Tuning a nanobody against an ABC transporter ATP-binding protein

The starting design was a 123-residue nanobody, modelled against a largely helical patch of an ABC transporter ATP-binding protein from the Streptomyces griseus group. All structures and changes in binding described here were computed, not measured in the lab.

Target sequence: MDFRCRPGTITALVGASGSGKTTVANLAARLWDVDSGAVRIGGADVRDLGSDRVMGLVTTVHQDVYLFDGTVRFNVTLGRPEATDAEVWAALAAAQCDDMVRALPGGLGHQLADGGSGLSGGQRQRLSIARALLKDSPVLILDEAVAAVDPRTEARIQEALARLVAGRTTVVIAHRLDTVREVDRIVVLAGGAVEAAGTHDELFTTSPTYRALLDTHSTQDVPTV

Starting nanobody: QVQLVESGGGLVQAGGSLRLSCTASGRTISNLGMAWFRQAPGKERDRVSAIRPDGSFTWYHDSVKGRFTISRDNAKNTVYLQMNSLKPEDTAVYYCAASTRIFFSKESDYDYWGQGTQVTVSS

Predicted starting complex, target first:
Amino acid sequence: MDFRCRPGTITALVGASGSGKTTVANLAARLWDVDSGAVRIGGADVRDLGSDRVMGLVTTVHQDVYLFDGTVRFNVTLGRPEATDAEVWAALAAAQCDDMVRALPGGLGHQLADGGSGLSGGQRQRLSIARALLKDSPVLILDEAVAAVDPRTEARIQEALARLVAGRTTVVIAHRLDTVREVDRIVVLAGGAVEAAGTHDELFTTSPTYRALLDTHSTQDVPTV
Amino acid sequence: QVQLVESGGGLVQAGGSLRLSCTASGRTISNLGMAWFRQAPGKERDRVSAIRPDGSFTWYHDSVKGRFTISRDNAKNTVYLQMNSLKPEDTAVYYCAASTRIFFSKESDYDYWGQGTQVTVSS
Repeated sequence: MDFRCRPGTITALVGASGSGKTTVANLAARLWDVDSGAVRIGGADVRDLGSDRVMGLVTTVHQDVYLFDGTVRFNVTLGRPEATDAEVWAALAAAQCDDMVRALPGGLGHQLADGGSGLSGGQRQRLSIARALLKDSPVLILDEAVAAVDPRTEARIQEALARLVAGRTTVVIAHRLDTVREVDRIVVLAGGAVEAAGTHDELFTTSPTYRALLDTHSTQDVPTV
Repeated sequence: QVQLVESGGGLVQAGGSLRLSCTASGRTISNLGMAWFRQAPGKERDRVSAIRPDGSFTWYHDSVKGRFTISRDNAKNTVYLQMNSLKPEDTAVYYCAASTRIFFSKESDYDYWGQGTQVTVSS
């Protein structure tokens, strides 16, 4: 069974804990079809792909943000070291964190250490979104988790993510199933393989595994309305 | 910060059409998810339709699929709801709402709300 993420669409990966959602998302990123602009899951051996080419086409936004020892500028420009200060500030503004960086001693030259431990989780997350915006890859893998933060900070992160997702082919690792009603396609994983794919309405009718996932999440941590 | 103003409501006979508009001020809607909600007398407010910031995805409640069309014109900072083949059951106050979230399936995901416009469909 071939599965494809069409260009400019959002595909959610769902499955029970331990179903391989993150592994499959990373493999799907390596199967990007440059001719069609689609991501394909199945059939192809990822060991045959050139890793440098794949890494230039794909950006992953992780739940756990890692910042390197170095300046804010260094961290934001990892995917585009040649970026100008104007481009860096534009990416920071789009990520809703230019005001935070201007307030840091030295601004773009502010030195980060210990994985960015001097910044809050929400600040680190917005810097990683700026990094992703500046890299500007056609394919985005998004881990759907936001650190527990105050409502104003959460709103800024959500706005930054909306800017990042716009216009890109996006694969979302869904930890909460309320998001599946808003995506173009859902891919159900079981046993490390694609079991079914379709819209919410299609899968609700045709996939017992999908219905079971909805029941489990609705009793635990996914509000459905 | 964002003010949403609905217009285009009114009285219409069953089978007729109306086009609702929602114009935003104070902020561009180009990065906001937009939706129409409705609340009939004595009922809870329900989401009728939704649209992504770039217009690439639209959603419709089953009761309106094929009859209603949501669209947006980001240059005019306006979202529309074209309502065709109207039924008395469509009688409600219609609200425009906007969200900063990338996923906005629930009423609680919407940060900004208009005051609403009345739509009355007579038989």

Residues are numbered sequentially along each chain, not by an antibody scheme. The nanobody's CDR3 loop supplied a hydrophobic centre, with Ile102 resting on the target's Leu161, Ala162 and Val165, and Phe103 against its Ile10, Val172, Thr179 and Val183. Around them, basic side chains formed salt bridges with acidic ones on the target: the binder's Arg27 with Glu159, Arg47 with Glu182, Arg52 with Asp184, Lys65 with Asp201, Arg101 with Glu154 and Lys106 with Asp178. Each variant was made from, and compared with, the best design so far, which I call the baseline.

R52Y was predicted to impair binding severely. Arg52, in CDR2, had lain against the target's Ile10, hydrogen-bonded to the backbone of Glu182 and paired with Asp184. With tyrosine there, the nanobody could not be placed reliably. A neutral, rigid ring was probably a poor substitute for a flexible, charged hydrogen-bond donor.

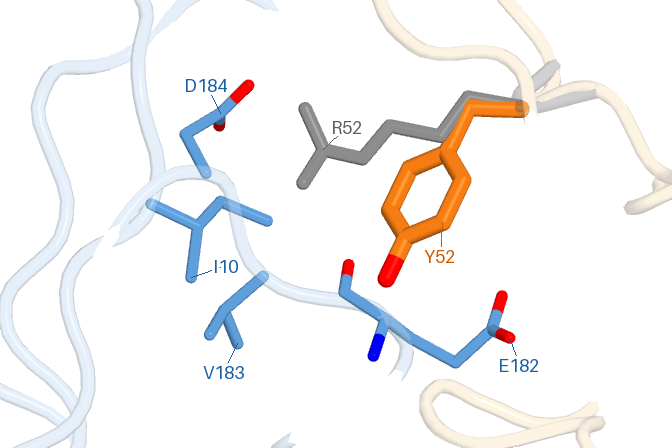
R52Y overlaid on the baseline pose, with the old side chain gray, the new one orange, and target residues Ile10, Glu182, Val183 and Asp184 blue. The close-ups each come from a single predicted structure, whose polar contacts are dashed; the description keeps to bonds found in a majority of the models.

Let's talk about R101S. It badly hurt predicted binding. In CDR3, Arg101 had bridged to the target's Glu154 and leaned on Gln158. Serine was presumably too short to cover that stretch of helix, though the variant's modelled complex was too uncertain to show it.

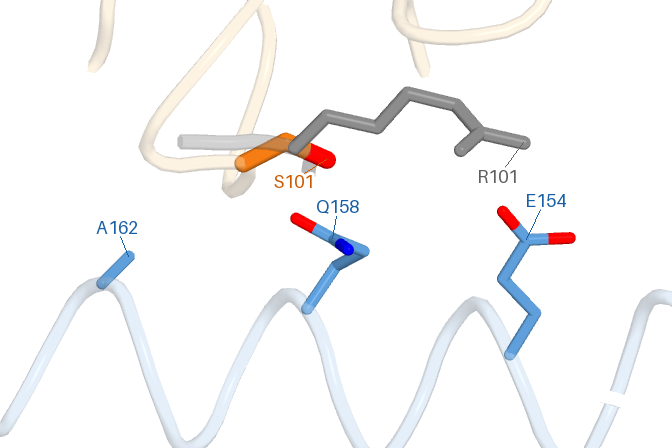
R101S beside the target's Glu154, Gln158 and Ala162.

As I read the prediction, S105N was a non-event for binding. Ser105, in CDR3, hydrogen-bonded to the backbone of the target's Asp178 and touched Glu182. Asparagine did the same and added packing against Asp178, while the binder's Trp59 met Glu182. The extra contact brought no clear benefit, so serine stayed.

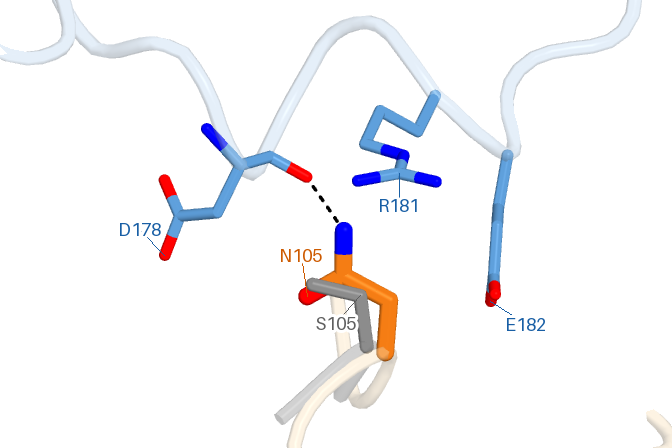
S105N with the target's Asp178, Arg181 and Glu182.

The R52N variant's modelled binding fell far below the baseline's. No dependable arrangement replaced the one in which Arg52 met the target's Ile10, Glu182 and Asp184. Asparagine and tyrosine can both donate hydrogen bonds, so the two results together suggested that this site needed arginine's charge and reach as well.

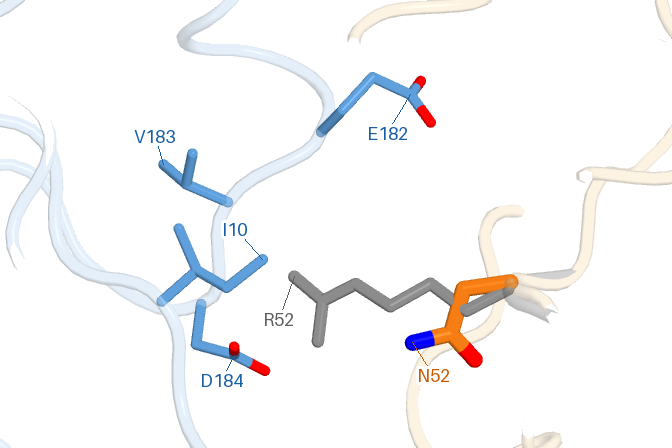
R52N overlaid on the baseline pose, near the target's Ile10, Glu182, Val183 and Asp184.

Computed against the baseline, T100G came out positive for binding. Thr100, in CDR3, had only grazed the target's Ala155, Gln158, Glu159 and Ala162, and glycine grazed the same residues apart from Ala155. The contacts did not explain the gain, although glycine's small size and flexibility may have let the loop settle more comfortably. T100G became part of the baseline.

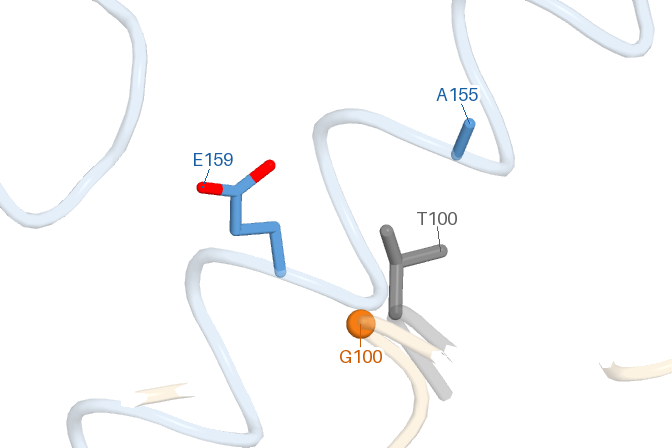
T100G next to the target's Ala155 and Glu159.

R27K was a predicted wash. Arg27, in CDR1, formed a salt bridge with the target's Glu159, and lysine formed it too. Either positive side chain appeared to serve, and the baseline kept arginine.

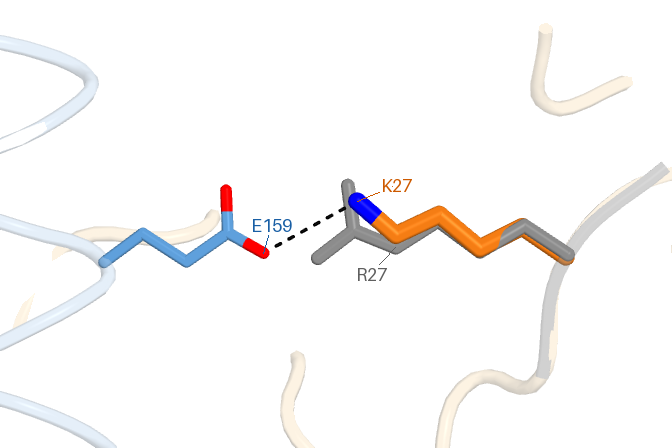
R27K and the target's Glu159.

Consider I102L, which helped predicted binding. Like isoleucine, leucine nestled against the target's Leu161, Ala162 and Val165, but its backbone also hydrogen-bonded to that of Gln158. Elsewhere, the binder's Arg101 gained contact with Ala155, its Lys106 lost the salt bridge to Asp178, and its Asp111 came near the similarly charged Glu159. Moving the side chain's branch one carbon outward may have improved the fit to the helix enough to outweigh those apparent costs. The mutation was carried forward with T100G.

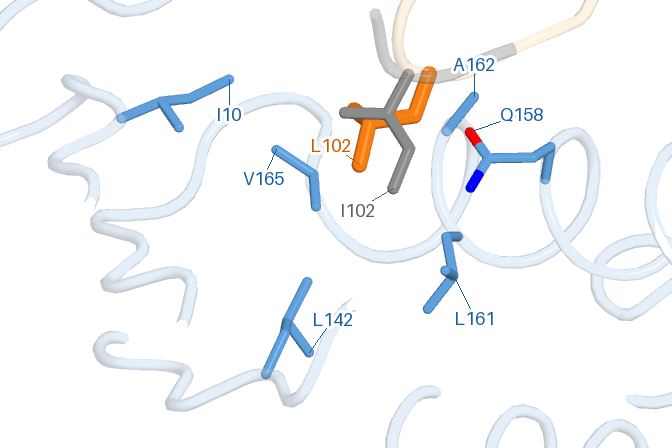
I102L among the target's Ile10, Leu142, Gln158, Leu161, Ala162 and Val165.

The way I saw it, L102K was a heavy loss for predicted binding. Leucine had sat on the target's Leu161, Ala162 and Val165, whereas the lysine variant found no convincing position. The likely reason was the cost of pulling a charged group out of water and onto a nonpolar patch.

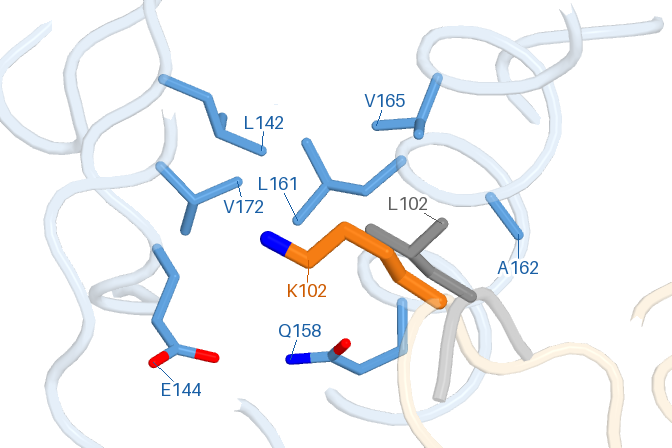
L102K with the target's Leu142, Glu144, Gln158, Leu161, Ala162, Val165 and Val172.

The F57R variant's computed binding paralleled the baseline's. Phe57, in CDR2, had rested on the target's Glu182 and Val183, and arginine instead hydrogen-bonded to the backbone of Val183. Meanwhile, the binder's Arg52 left Ile10, and its Lys65 and Arg101 lost their salt bridges to Asp201 and Glu154. The changes may have cancelled, or those contacts may have mattered little. Phenylalanine stayed.

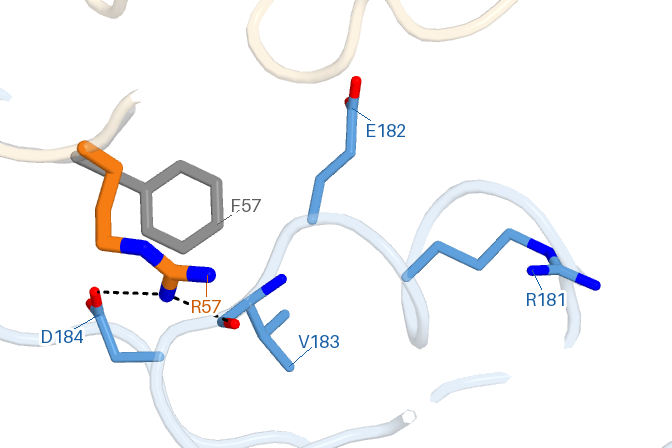
F57R alongside the target's Arg181, Glu182, Val183 and Asp184.

Computed against the baseline, R101L was strongly negative for binding. Leucine preserved arginine's packing against the target's Ala155 and Gln158 but could not pair with Glu154. It was tempting to blame that salt bridge, yet the F57R variant had lost it with little consequence. Taken with R101S, the result hinted at a broader need for a long, positive side chain beside this acidic helix.

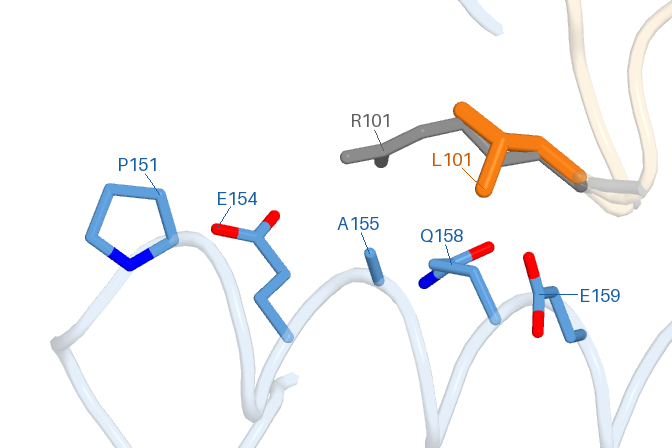
R101L near the target's Pro151, Glu154, Ala155, Gln158 and Glu159.

L102G brought a major predicted impairment. Glycine removed the side chain that had covered the target's Leu161, Ala162 and Val165, and the nanobody's placement became uncertain. With lysine also faring poorly, this position seemed to need both bulk and hydrophobicity.

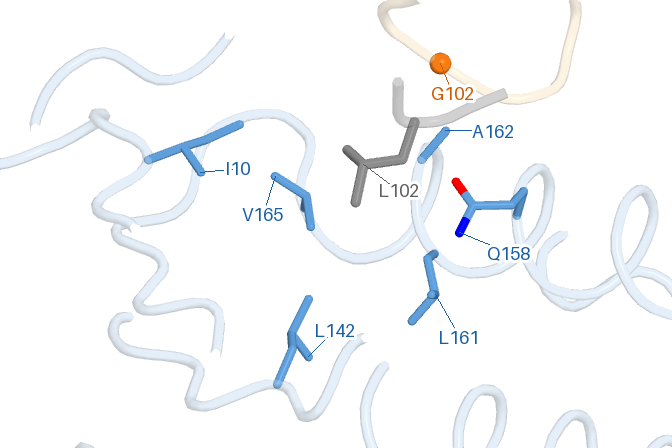
L102G overlaid on the baseline pose, with the target's Ile10, Leu142, Gln158, Leu161, Ala162 and Val165.

Let's turn to F104M. It left predicted binding about where it was. Phe104, in CDR3, hydrogen-bonded to the target's Glu182 through its own backbone, which probably explained why methionine could stand in and keep the bond. The binder's Phe57 gained contact with Asp184, and its Phe103 backbone bonded to Gln158, without a clear payoff. The mutation was not kept.

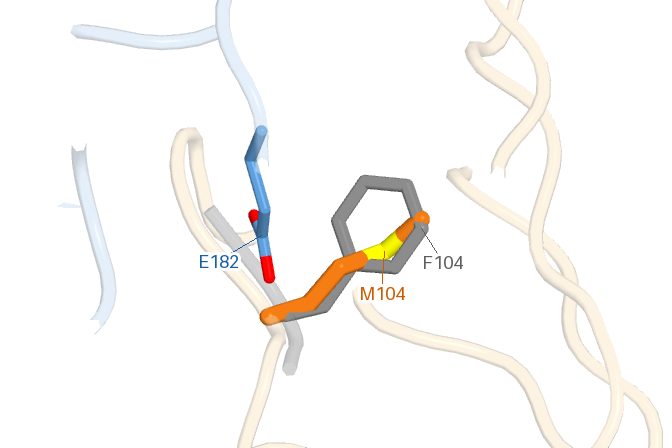
F104M beside the target's Glu182.

On my reading of the prediction, D109Y was a gain for binding. Asp109, in CDR3, had formed a salt bridge with the target's Arg176, while tyrosine hydrogen-bonded to both Arg176 and Asp178. A neutral hydroxyl that can donate and accept hydrogen bonds plausibly suited this mixed-charge spot better than an acid did. The backbones of the binder's Leu102 and Phe103 also gained hydrogen bonds to Gln158, and its Arg101 lost the bridge to Glu154, so some of the benefit may have come from the loop resettling. D109Y joined the baseline.

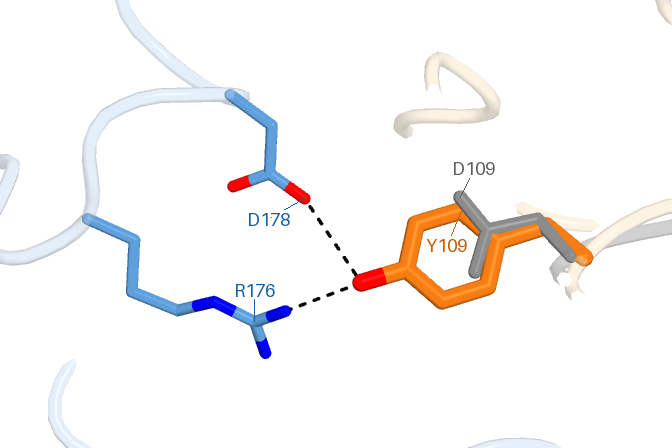
D109Y with the target's Arg176 and Asp178.

The S56N variant roughly matched the baseline in modelled binding. Ser56, in CDR2, only brushed the target's Asp184, and asparagine did no more. Exchanging small polar residues at the rim apparently mattered little, and serine remained.

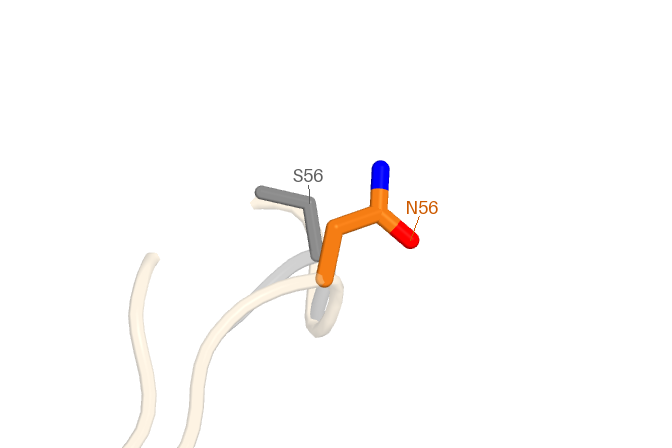
S56N, with no target residue close enough to draw.

Computed against the baseline, T28S was flat for binding. Neither threonine nor serine at this CDR1 position made consistent contact with the target, so there was probably little to gain or lose. Threonine was retained.

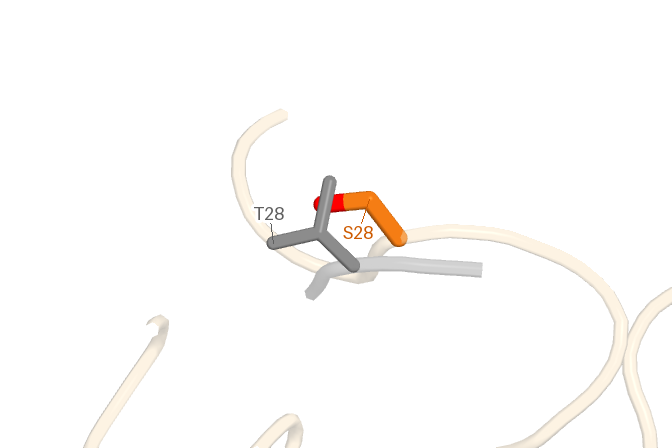
T28S, with no target residue near enough to be shown.

The best design overall combined T100G, I102L and D109Y, all in CDR3. Its predicted binding was far better than the starting design's, and its interface was modelled with confidence.

Final nanobody: QVQLVESGGGLVQAGGSLRLSCTASGRTISNLGMAWFRQAPGKERDRVSAIRPDGSFTWYHDSVKGRFTISRDNAKNTVYLQMNSLKPEDTAVYYCAASGRLFFSKESYYDYWGQGTQVTVSS

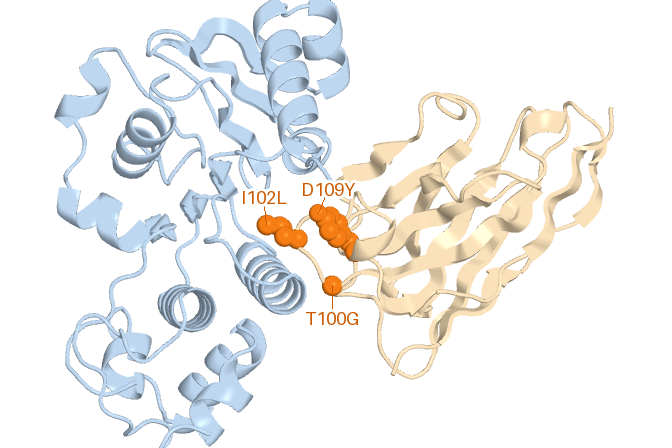
The final complex, with the target pale blue, the binder pale orange, and the changes T100G, I102L and D109Y as orange spheres.

For this target, the predictions favored a hydrophobic centre flanked by arginines. Binder position 102 needed a sizeable nonpolar side chain against the target's Leu161, Ala162 and Val165, with leucine the best of those tried. Arginine was preferred at position 52, facing the target's Glu182 and Asp184, and at 101, along Ala155 and Gln158, even though Arg101 ended without its salt bridge. Glycine was favored at 100, and tyrosine at 109, where it could reach the target's Arg176 and Asp178. The binder's Phe103, Arg47 and Lys65 also sat in the final interface, but were never mutated, so their importance remained untested.

The predictions tolerated the swaps tried at binder positions 27, 28, 56, 57, 104 and 105 without rewarding them. They argued strongly against putting a charge at 102 or stripping away its side chain, and against trading Arg52 or Arg101 for a neutral residue.